Interviewer: The target is the invasion associated locus B family protein from *Pseudohoeflea suaedae*, and the binder is a nanobody. What are the two sequences, and where do the verdicts come from?

Designer: The target's sequence is: MRDRLTMSRLIAAAIVAITSALPTTLRAEDSNGASAITEVHGDWTVSCRQAKGRAKDATDSAAKTLCTMSQQQVTDKRQHVISMELRLLDGQLRGALVMPFGLALAAGTSLQIDKAESMGPLPFSTCLPAGCIVPVVVTSAQLAALRSGQQLSVNATALSKQPVLLSISLKGFAATYDRLTALAAE
The starting nanobody's sequence is: QVQLVESGGGLVQAGDSLRLSCAASGLDISTANMGWFRQAPGREREFVASIDSTDEAFYGTDSVKGRFAISRDNAKNTMYLQMNSLKPEDTAVYYCAASDYPGRFLLFDYWGQGTQVTVSS

Here is the predicted structure of the unmutated complex.
Amino acid sequence: MRDRLTMSRLIAAAIVAITSALPTTLRAEDSNGASAITEVHGDWTVSCRQAKGRAKDATDSAAKTLCTMSQQQVTDKRQHVISMELRLLDGQLRGALVMPFGLALAAGTSLQIDKAESMGPLPFSTCLPAGCIVPVVVTSAQLAALRSGQQLSVNATALSKQPVLLSISLKGFAATYDRLTALAAE
Amino acid sequence: QVQLVESGGGLVQAGDSLRLSCAASGLDISTANMGWFRQAPGREREFVASIDSTDEAFYGTDSVKGRFAISRDNAKNTMYLQMNSLKPEDTAVYYCAASDYPGRFLLFDYWGQGTQVTVSS
């Protein structure tokens, strides 16, 4: 990410900024010249870039803004623990959990928003160099719970058969989701 | 519509080389995450290699890394998998995959129909 902009260059709505802290917004261009946006809201980040298709159908040549919201957790030694990446596809929030290695993949992964009923188990899809992937499709009811929740608990099973409990903070999830939808519509 | 079309598969002898191609339309591969997967009969689909939007390459196993090389030609909008020193265990249907969203950990959204590679001993 390249630091080309500061918050002082944002044209803020001046009318009623009574007590709101503005989120940090950074704009940069990647090495391919495409515009990129990165915004941090609490523990979540929305990242966007312009994508240009080389469409076989000439009517679909317009640039599109493609956005992903994510959270990544690392240890004190900066080793990856768990991350979640989500995007809007056809109006529905979908994506993946990236889980650590060393899990009993056949057991899947269960999710729980705060103290709500557990969801899953969700199956693992494959393991990539960054970790083992669990696809996620978020229903409208689950989205409402995530927007109002504090923590997403992630339950898996180690190869030793011991339970593994990880968590994903929902601090800033609602704000990041609102930006995701707004930026994807532009 | 995004379409990915694999080609270059076939029947070869152990020790031979093949180059697979993945021609893309409806998607600019220069800014996409691209990957190769393979599926042998009776086995689950496995990751072979990927190349991200910054041209960084990743490989599934050390055996593949030493023998296979992923690349792309942005002018032809085509990704390649160069496969050297082929072994009978490399026999599989090879699939090209792509995603144009930011991030490296998302599922690939677009898939080709596959090309068969058969390596006889």
Every verdict on binding here derives from a score a model predicts for the interface, and the structures are computed too; nothing is measured.

Interviewer: The first candidate carries D100E + R104P + F105N, all in CDR3. What do the old residues do?

Designer: Asp100 packs against the target's Leu66. Arg104 only grazes the target's Glu85, while Phe105 lies against Glu85, Val98 and Ala130 and hydrogen-bonds to Glu85 through its backbone. The trio is predicted to be very helpful, and it becomes the working design. Glu100 now forms a salt bridge with the target's Lys64, Pro104 packs on Gln72 and Glu85, and the Asn105 side chain adds its own hydrogen bond to Glu85. The longer acid probably reaches Lys64 more easily, but the pose also shifts, Phe58 loses the target's Pro129, and the three mutations share the credit.

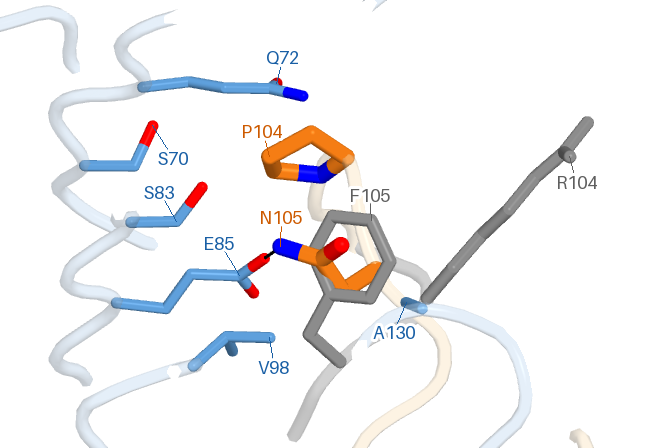
R104P and F105N beside the target's Ser70, Gln72, Ser83, Glu85, Val98 and Ala130, with the old side chains gray, the new ones orange and the target blue. Only one of the repeated predictions is pictured each time, with dashes for its possible hydrogen bonds; the text counts only contacts that most of the models share.

Interviewer: Next comes D28W + D109W, one mutation in CDR1 and one in CDR3. What is being replaced?

Designer: Asp28 packs on the target's Lys52 and Arg54. Asp109 packs on Arg87 and Leu89 and holds Arg87 in a salt bridge. This candidate ranks far lower, so the working design stays. The model finds no placement it trusts, so there are no new contacts to read. One likely cost is that tryptophan has no negative charge to offer these basic residues.

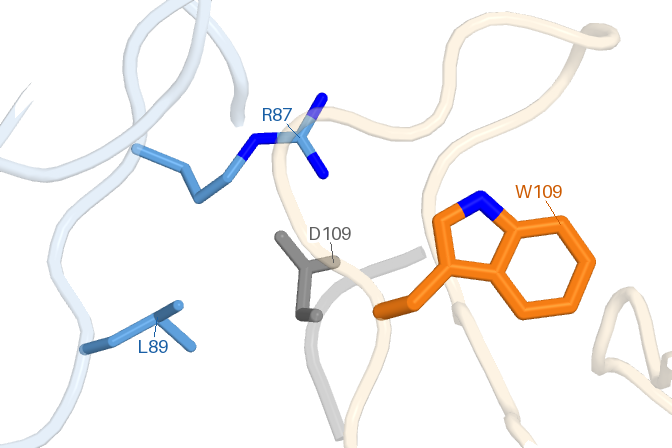
D109W, laid onto the earlier design's pose, near the target's Arg87 and Leu89.

Interviewer: Then L27Y + D109A. What does Leu27 do?

Designer: Little: from CDR1 it just brushes the target's Arg54. Asp109 still has its salt bridge with Arg87. Together the changes are expected to reduce affinity sharply, and the candidate is dropped. Again no reliable pose emerges. Alanine is small and uncharged, so it cannot pair with Arg87, which may be part of the trouble.

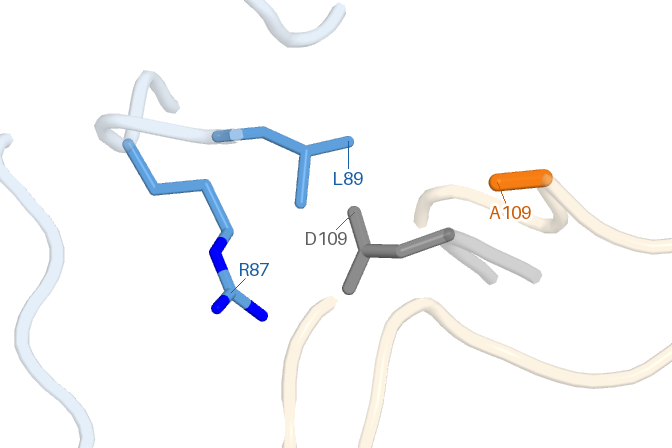
D109A near the target's Arg87 and Leu89.

Interviewer: What about E100D + D109H, both in CDR3?

Designer: The first returns position 100 to the starting residue, giving up a glutamate that bridges to the target's Lys64, packs on Leu66 and hydrogen-bonds to Arg49 through its backbone. The second replaces the partner of Arg87. The pair is predicted to be very harmful, and the working design is kept. With the binding mode unresolved, the two effects can't be separated; the shorter acid may reach Lys64 less well, and histidine is a poor stand-in for a negative charge.

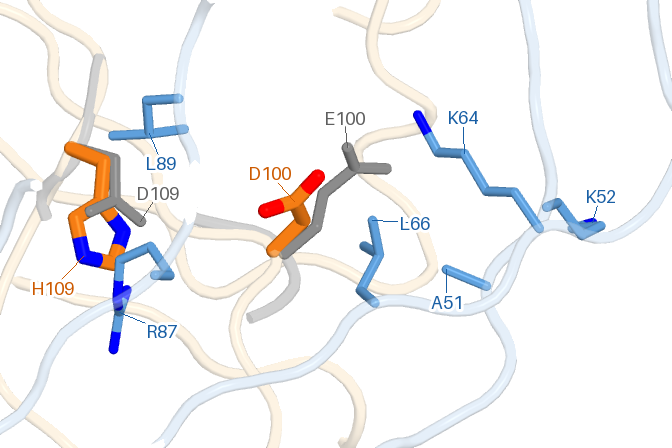
E100D and D109H, laid onto the earlier design's pose, near the target's Ala51, Lys52, Lys64, Leu66, Arg87 and Leu89.

Interviewer: The next candidate has S30E + P102T. Where do those sit?

Designer: Ser30, in CDR1, makes only slight contact with the target's Lys52. Pro102, in CDR3, is much more engaged: it packs on Ser47, Cys48, Arg49, Leu66 and Thr68, and its backbone hydrogen-bonds to Thr68. The candidate ranks far below the working design, which stands. No dependable contacts can be listed for either new residue. Threonine is more polar than proline, so it may suit that packed spot less well, though S30E could also contribute.

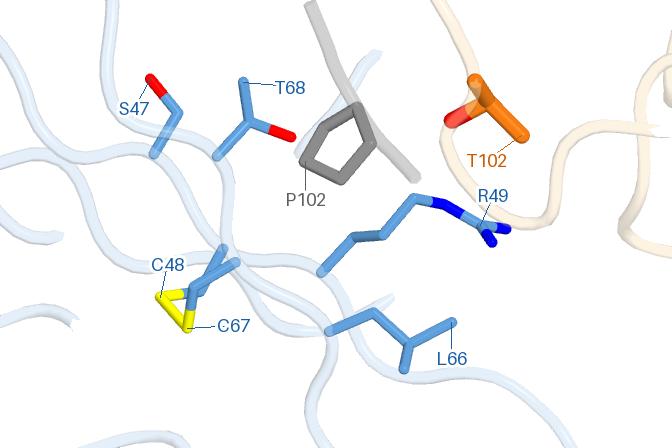
P102T, laid onto the earlier design's pose, near the target's Ser47, Cys48, Arg49, Leu66, Cys67 and Thr68.

Interviewer: Now P104N + L107M, again in CDR3?

Designer: Pro104 packs on the target's Gln72 and Glu85; Leu107 packs on Glu85, Ala96 and Ile133. Affinity is expected to fall a long way, so neither mutation is carried forward. This time the contacts are visible. Asn104 keeps only a backbone hydrogen bond to Glu85, and Met107 moves onto Gly95 and Ala96, losing Ile133. Elsewhere, Asp28 loses Lys52, Tyr101 loses Leu89 and Asn105 loses Ala130. The reduced packing probably matters, but the blame can't be divided.

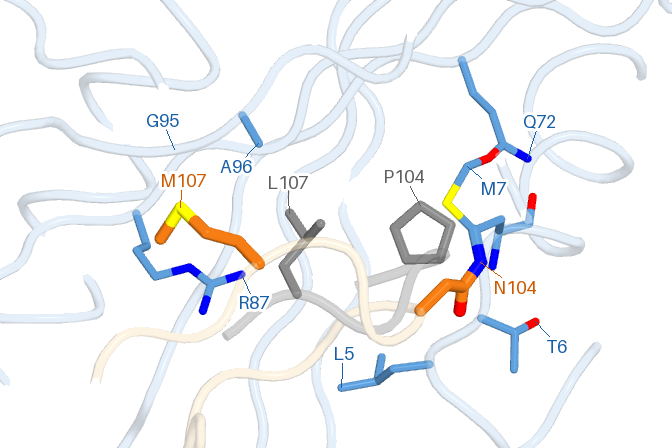
P104N and L107M near the target's Leu5, Thr6, Met7, Gln72, Arg87, Gly95 and Ala96.

Interviewer: And S30N + D109H?

Designer: Ser30 has that slight touch on the target's Lys52, and Asp109 its salt bridge with Arg87. The prediction is strongly harmful, leaving the working design unchanged. The model cannot place the interface with confidence. Losing the acid opposite Arg87 is a plausible cause, but S30N is not tested alone.

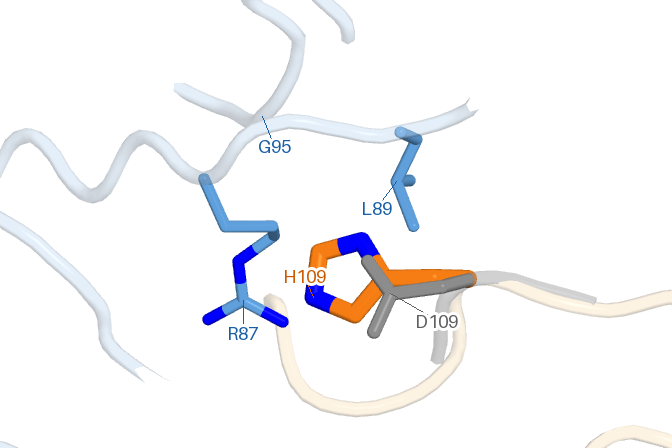
D109H, laid onto the earlier design's pose, near the target's Arg87, Leu89 and Gly95.

Interviewer: D28S + D109E keeps an acid at 109. What is at stake?

Designer: Asp28 packs on the target's Lys52 and Arg54, and Asp109 pairs with Arg87. Even so, the candidate ranks far lower and is set aside, with no trustworthy pose. Glutamate keeps the negative charge, so charge alone may not satisfy position 109; its extra length may fit badly. D28S, which removes a charge in CDR1, could equally be responsible.

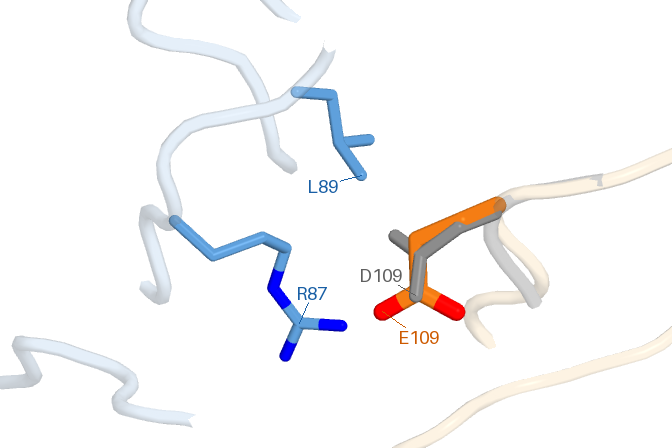
D109E, laid onto the earlier design's pose, near the target's Arg87 and Leu89.

Interviewer: How about L107Y + D109N?

Designer: Leu107 packs on the target's Glu85, Ala96 and Ile133, next to the Asp109 salt bridge with Arg87. Both changes together are predicted to be very harmful, so the working design remains. Nothing firm can be said about new contacts. Asparagine is close to aspartate in size but lacks its charge, while tyrosine is bulkier than leucine; either could hurt.

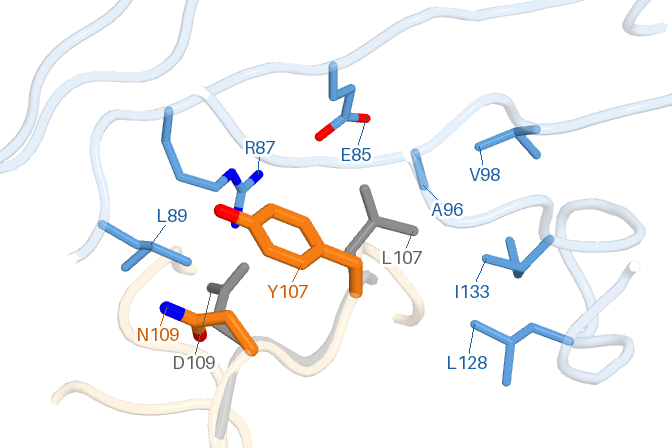
L107Y and D109N, laid onto the earlier design's pose, near the target's Glu85, Arg87, Leu89, Ala96, Val98, Leu128 and Ile133.

Interviewer: Next is M34V + S53N, in CDR1 and CDR2. Do those residues touch the target?

Designer: Met34 has no steady contact, and Ser53 only skims the target's Asn32. The candidate ranks higher, and both mutations enter the working design. Yet neither new residue gains a steady contact, and some are lost nearby: Asp28 leaves Lys52, and Thr31 gives up its packing on Lys52 and its backbone hydrogen bond to Arg49. The contacts don't explain the gain.

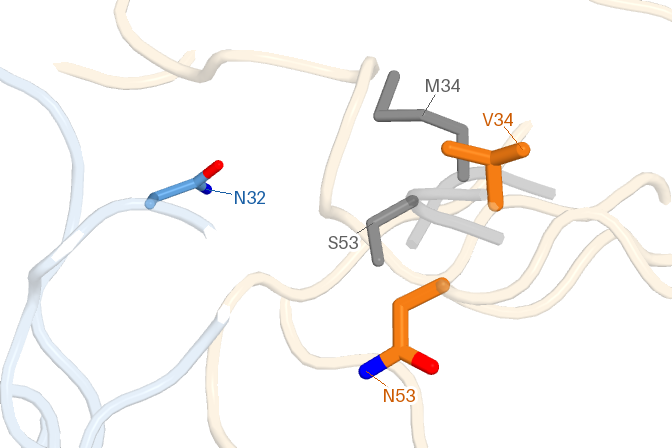
M34V and S53N, with the target's Asn32 drawn.

Interviewer: Then a triple, F58H + P102L + Y110H. What do the originals contribute?

Designer: Phe58, in CDR2, packs on the target's Pro129. Pro102 packs on Ser47, Cys48, Arg49 and Leu66, with its backbone hydrogen bond to Thr68, and Tyr110, in CDR3, packs on Leu89. Affinity is expected to drop severely, and the triple is rejected. The new residues have no reliable positions. Leucine is greasy like proline, so greasiness alone may not be enough at 102, but any of the three could be at fault.

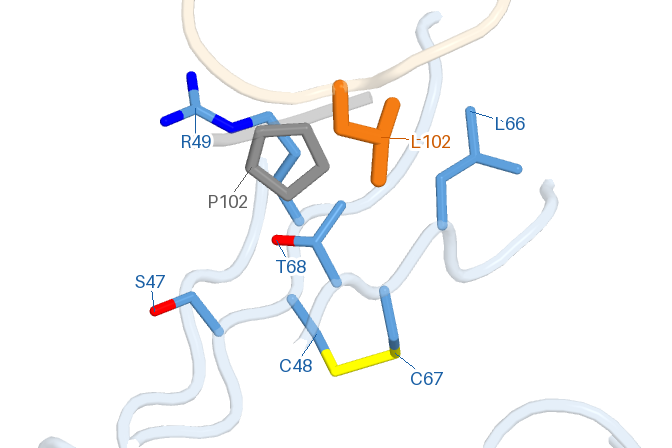
P102L near the target's Ser47, Cys48, Arg49, Leu66, Cys67 and Thr68.

Interviewer: What does Y101N + N105R replace?

Designer: Tyr101 packs on the target's Leu66, Arg87 and Leu89, and its side chain hydrogen-bonds to the backbone of Leu88. Asn105 hydrogen-bonds to Glu85 through both side chain and backbone. The pair ranks far lower, and the working design holds. No confident interface forms. Asparagine lacks tyrosine's aromatic ring, a likely loss; arginine's opposite charge to Glu85 evidently doesn't rescue the pair.

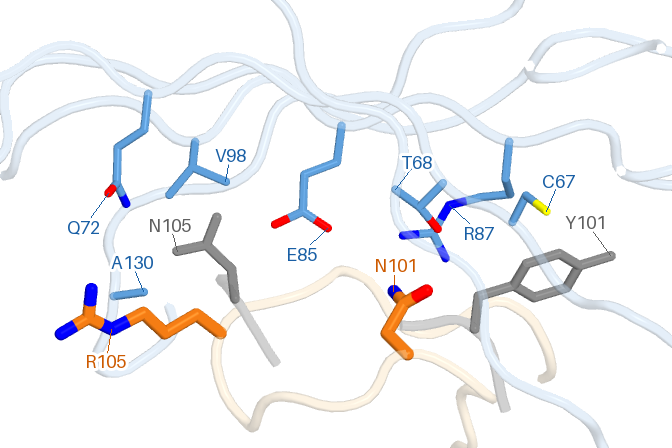
Y101N and N105R, laid onto the earlier design's pose, near the target's Cys67, Thr68, Gln72, Glu85, Arg87, Val98 and Ala130.

Interviewer: And P104L + N105F, which puts back the original Phe105?

Designer: Pro104 now packs on the target's Ser70 and Glu85, beside Asn105 with its two kinds of hydrogen bond to Glu85. The combination is predicted to be harmful, though less drastically than many others, and is not kept. Phe105 packs broadly, on His80, Ser83, Glu85, Val98 and Ala130, but loses the side-chain hydrogen bond. Leu104 packs on Gln72, and Asp109 no longer packs on Arg87. More greasy contact probably doesn't repay the lost polar one.

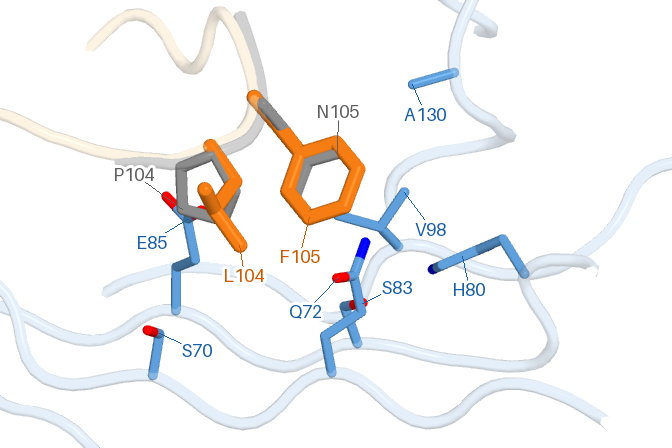
P104L and N105F near the target's Ser70, Gln72, His80, Ser83, Glu85, Val98 and Ala130.

Interviewer: Back to CDR2 with T54S + F58S. What is there to lose?

Designer: Thr54 has no steady contact; Phe58 packs on the target's Pro129. The candidate is predicted to be helpful and becomes the working design. Neither serine makes a steady contact, so the contacts don't account for the improvement. They do suggest that Phe58's packing is dispensable here.

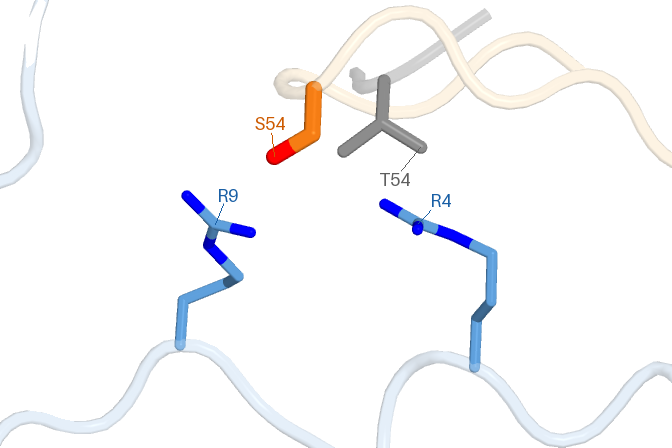
T54S, with the target's Arg4 and Arg9 drawn.

Interviewer: And T31K + Y101W?

Designer: Thr31, in CDR1, hydrogen-bonds to the target's Arg49, and Tyr101 has its packing and its bond to the backbone of Leu88. The pair is expected to reduce affinity greatly, and it is discarded without a confident pose. Lysine would bring a positive charge towards Arg49, a plausible clash. Tryptophan is aromatic but larger, so it may not fit tyrosine's place.

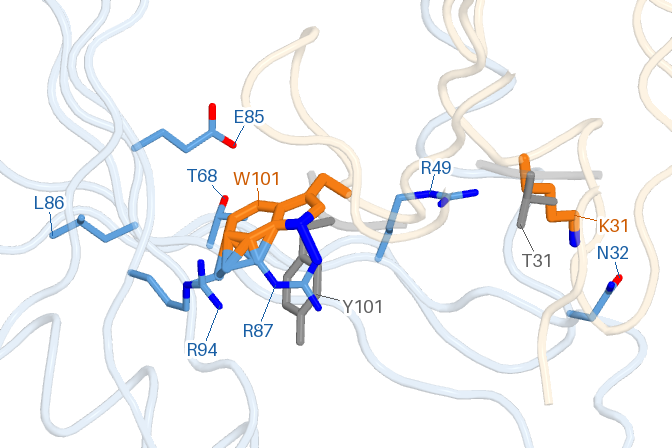
T31K and Y101W near the target's Asn32, Arg49, Thr68, Glu85, Leu86, Arg87 and Arg94.

Interviewer: So which design ends up best?

Designer: The one carrying D100E, R104P, F105N, M34V, S53N, T54S and F58S, which ranks far above the start.
The final nanobody's sequence is: QVQLVESGGGLVQAGDSLRLSCAASGLDISTANVGWFRQAPGREREFVASIDNSDEASYGTDSVKGRFAISRDNAKNTMYLQMNSLKPEDTAVYYCAASEYPGPNLLFDYWGQGTQVTVSS

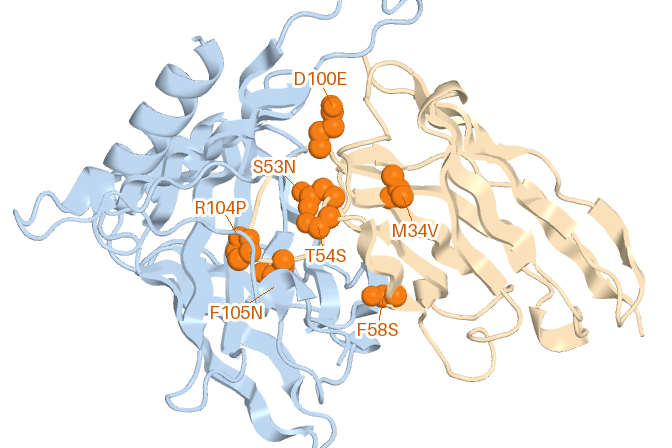
The whole final complex, target pale blue and binder pale orange, with side chains that differ from the start as orange spheres.

Interviewer: What does this target want from a binder?

Designer: The predictions favor a CDR3 that does most of the work. At 109 they favor aspartate facing the target's Arg87: every replacement tried ranks far lower, even glutamate, though always alongside another mutation. At 100, glutamate suits Lys64 and Leu66 better than aspartate, again judged only in combinations. Tyrosine at 101 offers both an aromatic face and a hydrogen bond; asparagine and tryptophan both sit in losing pairs. Proline at 102 and leucine at 107 look like the packing residues to keep. At 104 and 105, proline and a small polar asparagine fit around Glu85 better than the alternatives tried.

In CDR1, it seems wise to keep Asp28 near Arg54 and Thr31 near Arg49, and to avoid adding positive charge there, though no mutation at either site is tested alone. CDR2 looks more tolerant: small polar residues at 53, 54 and 58 appear in improved designs without steady contacts of their own. Above all, the predictions favor leaving the Asp109 and Tyr101 anchors intact while adjusting the residues around them.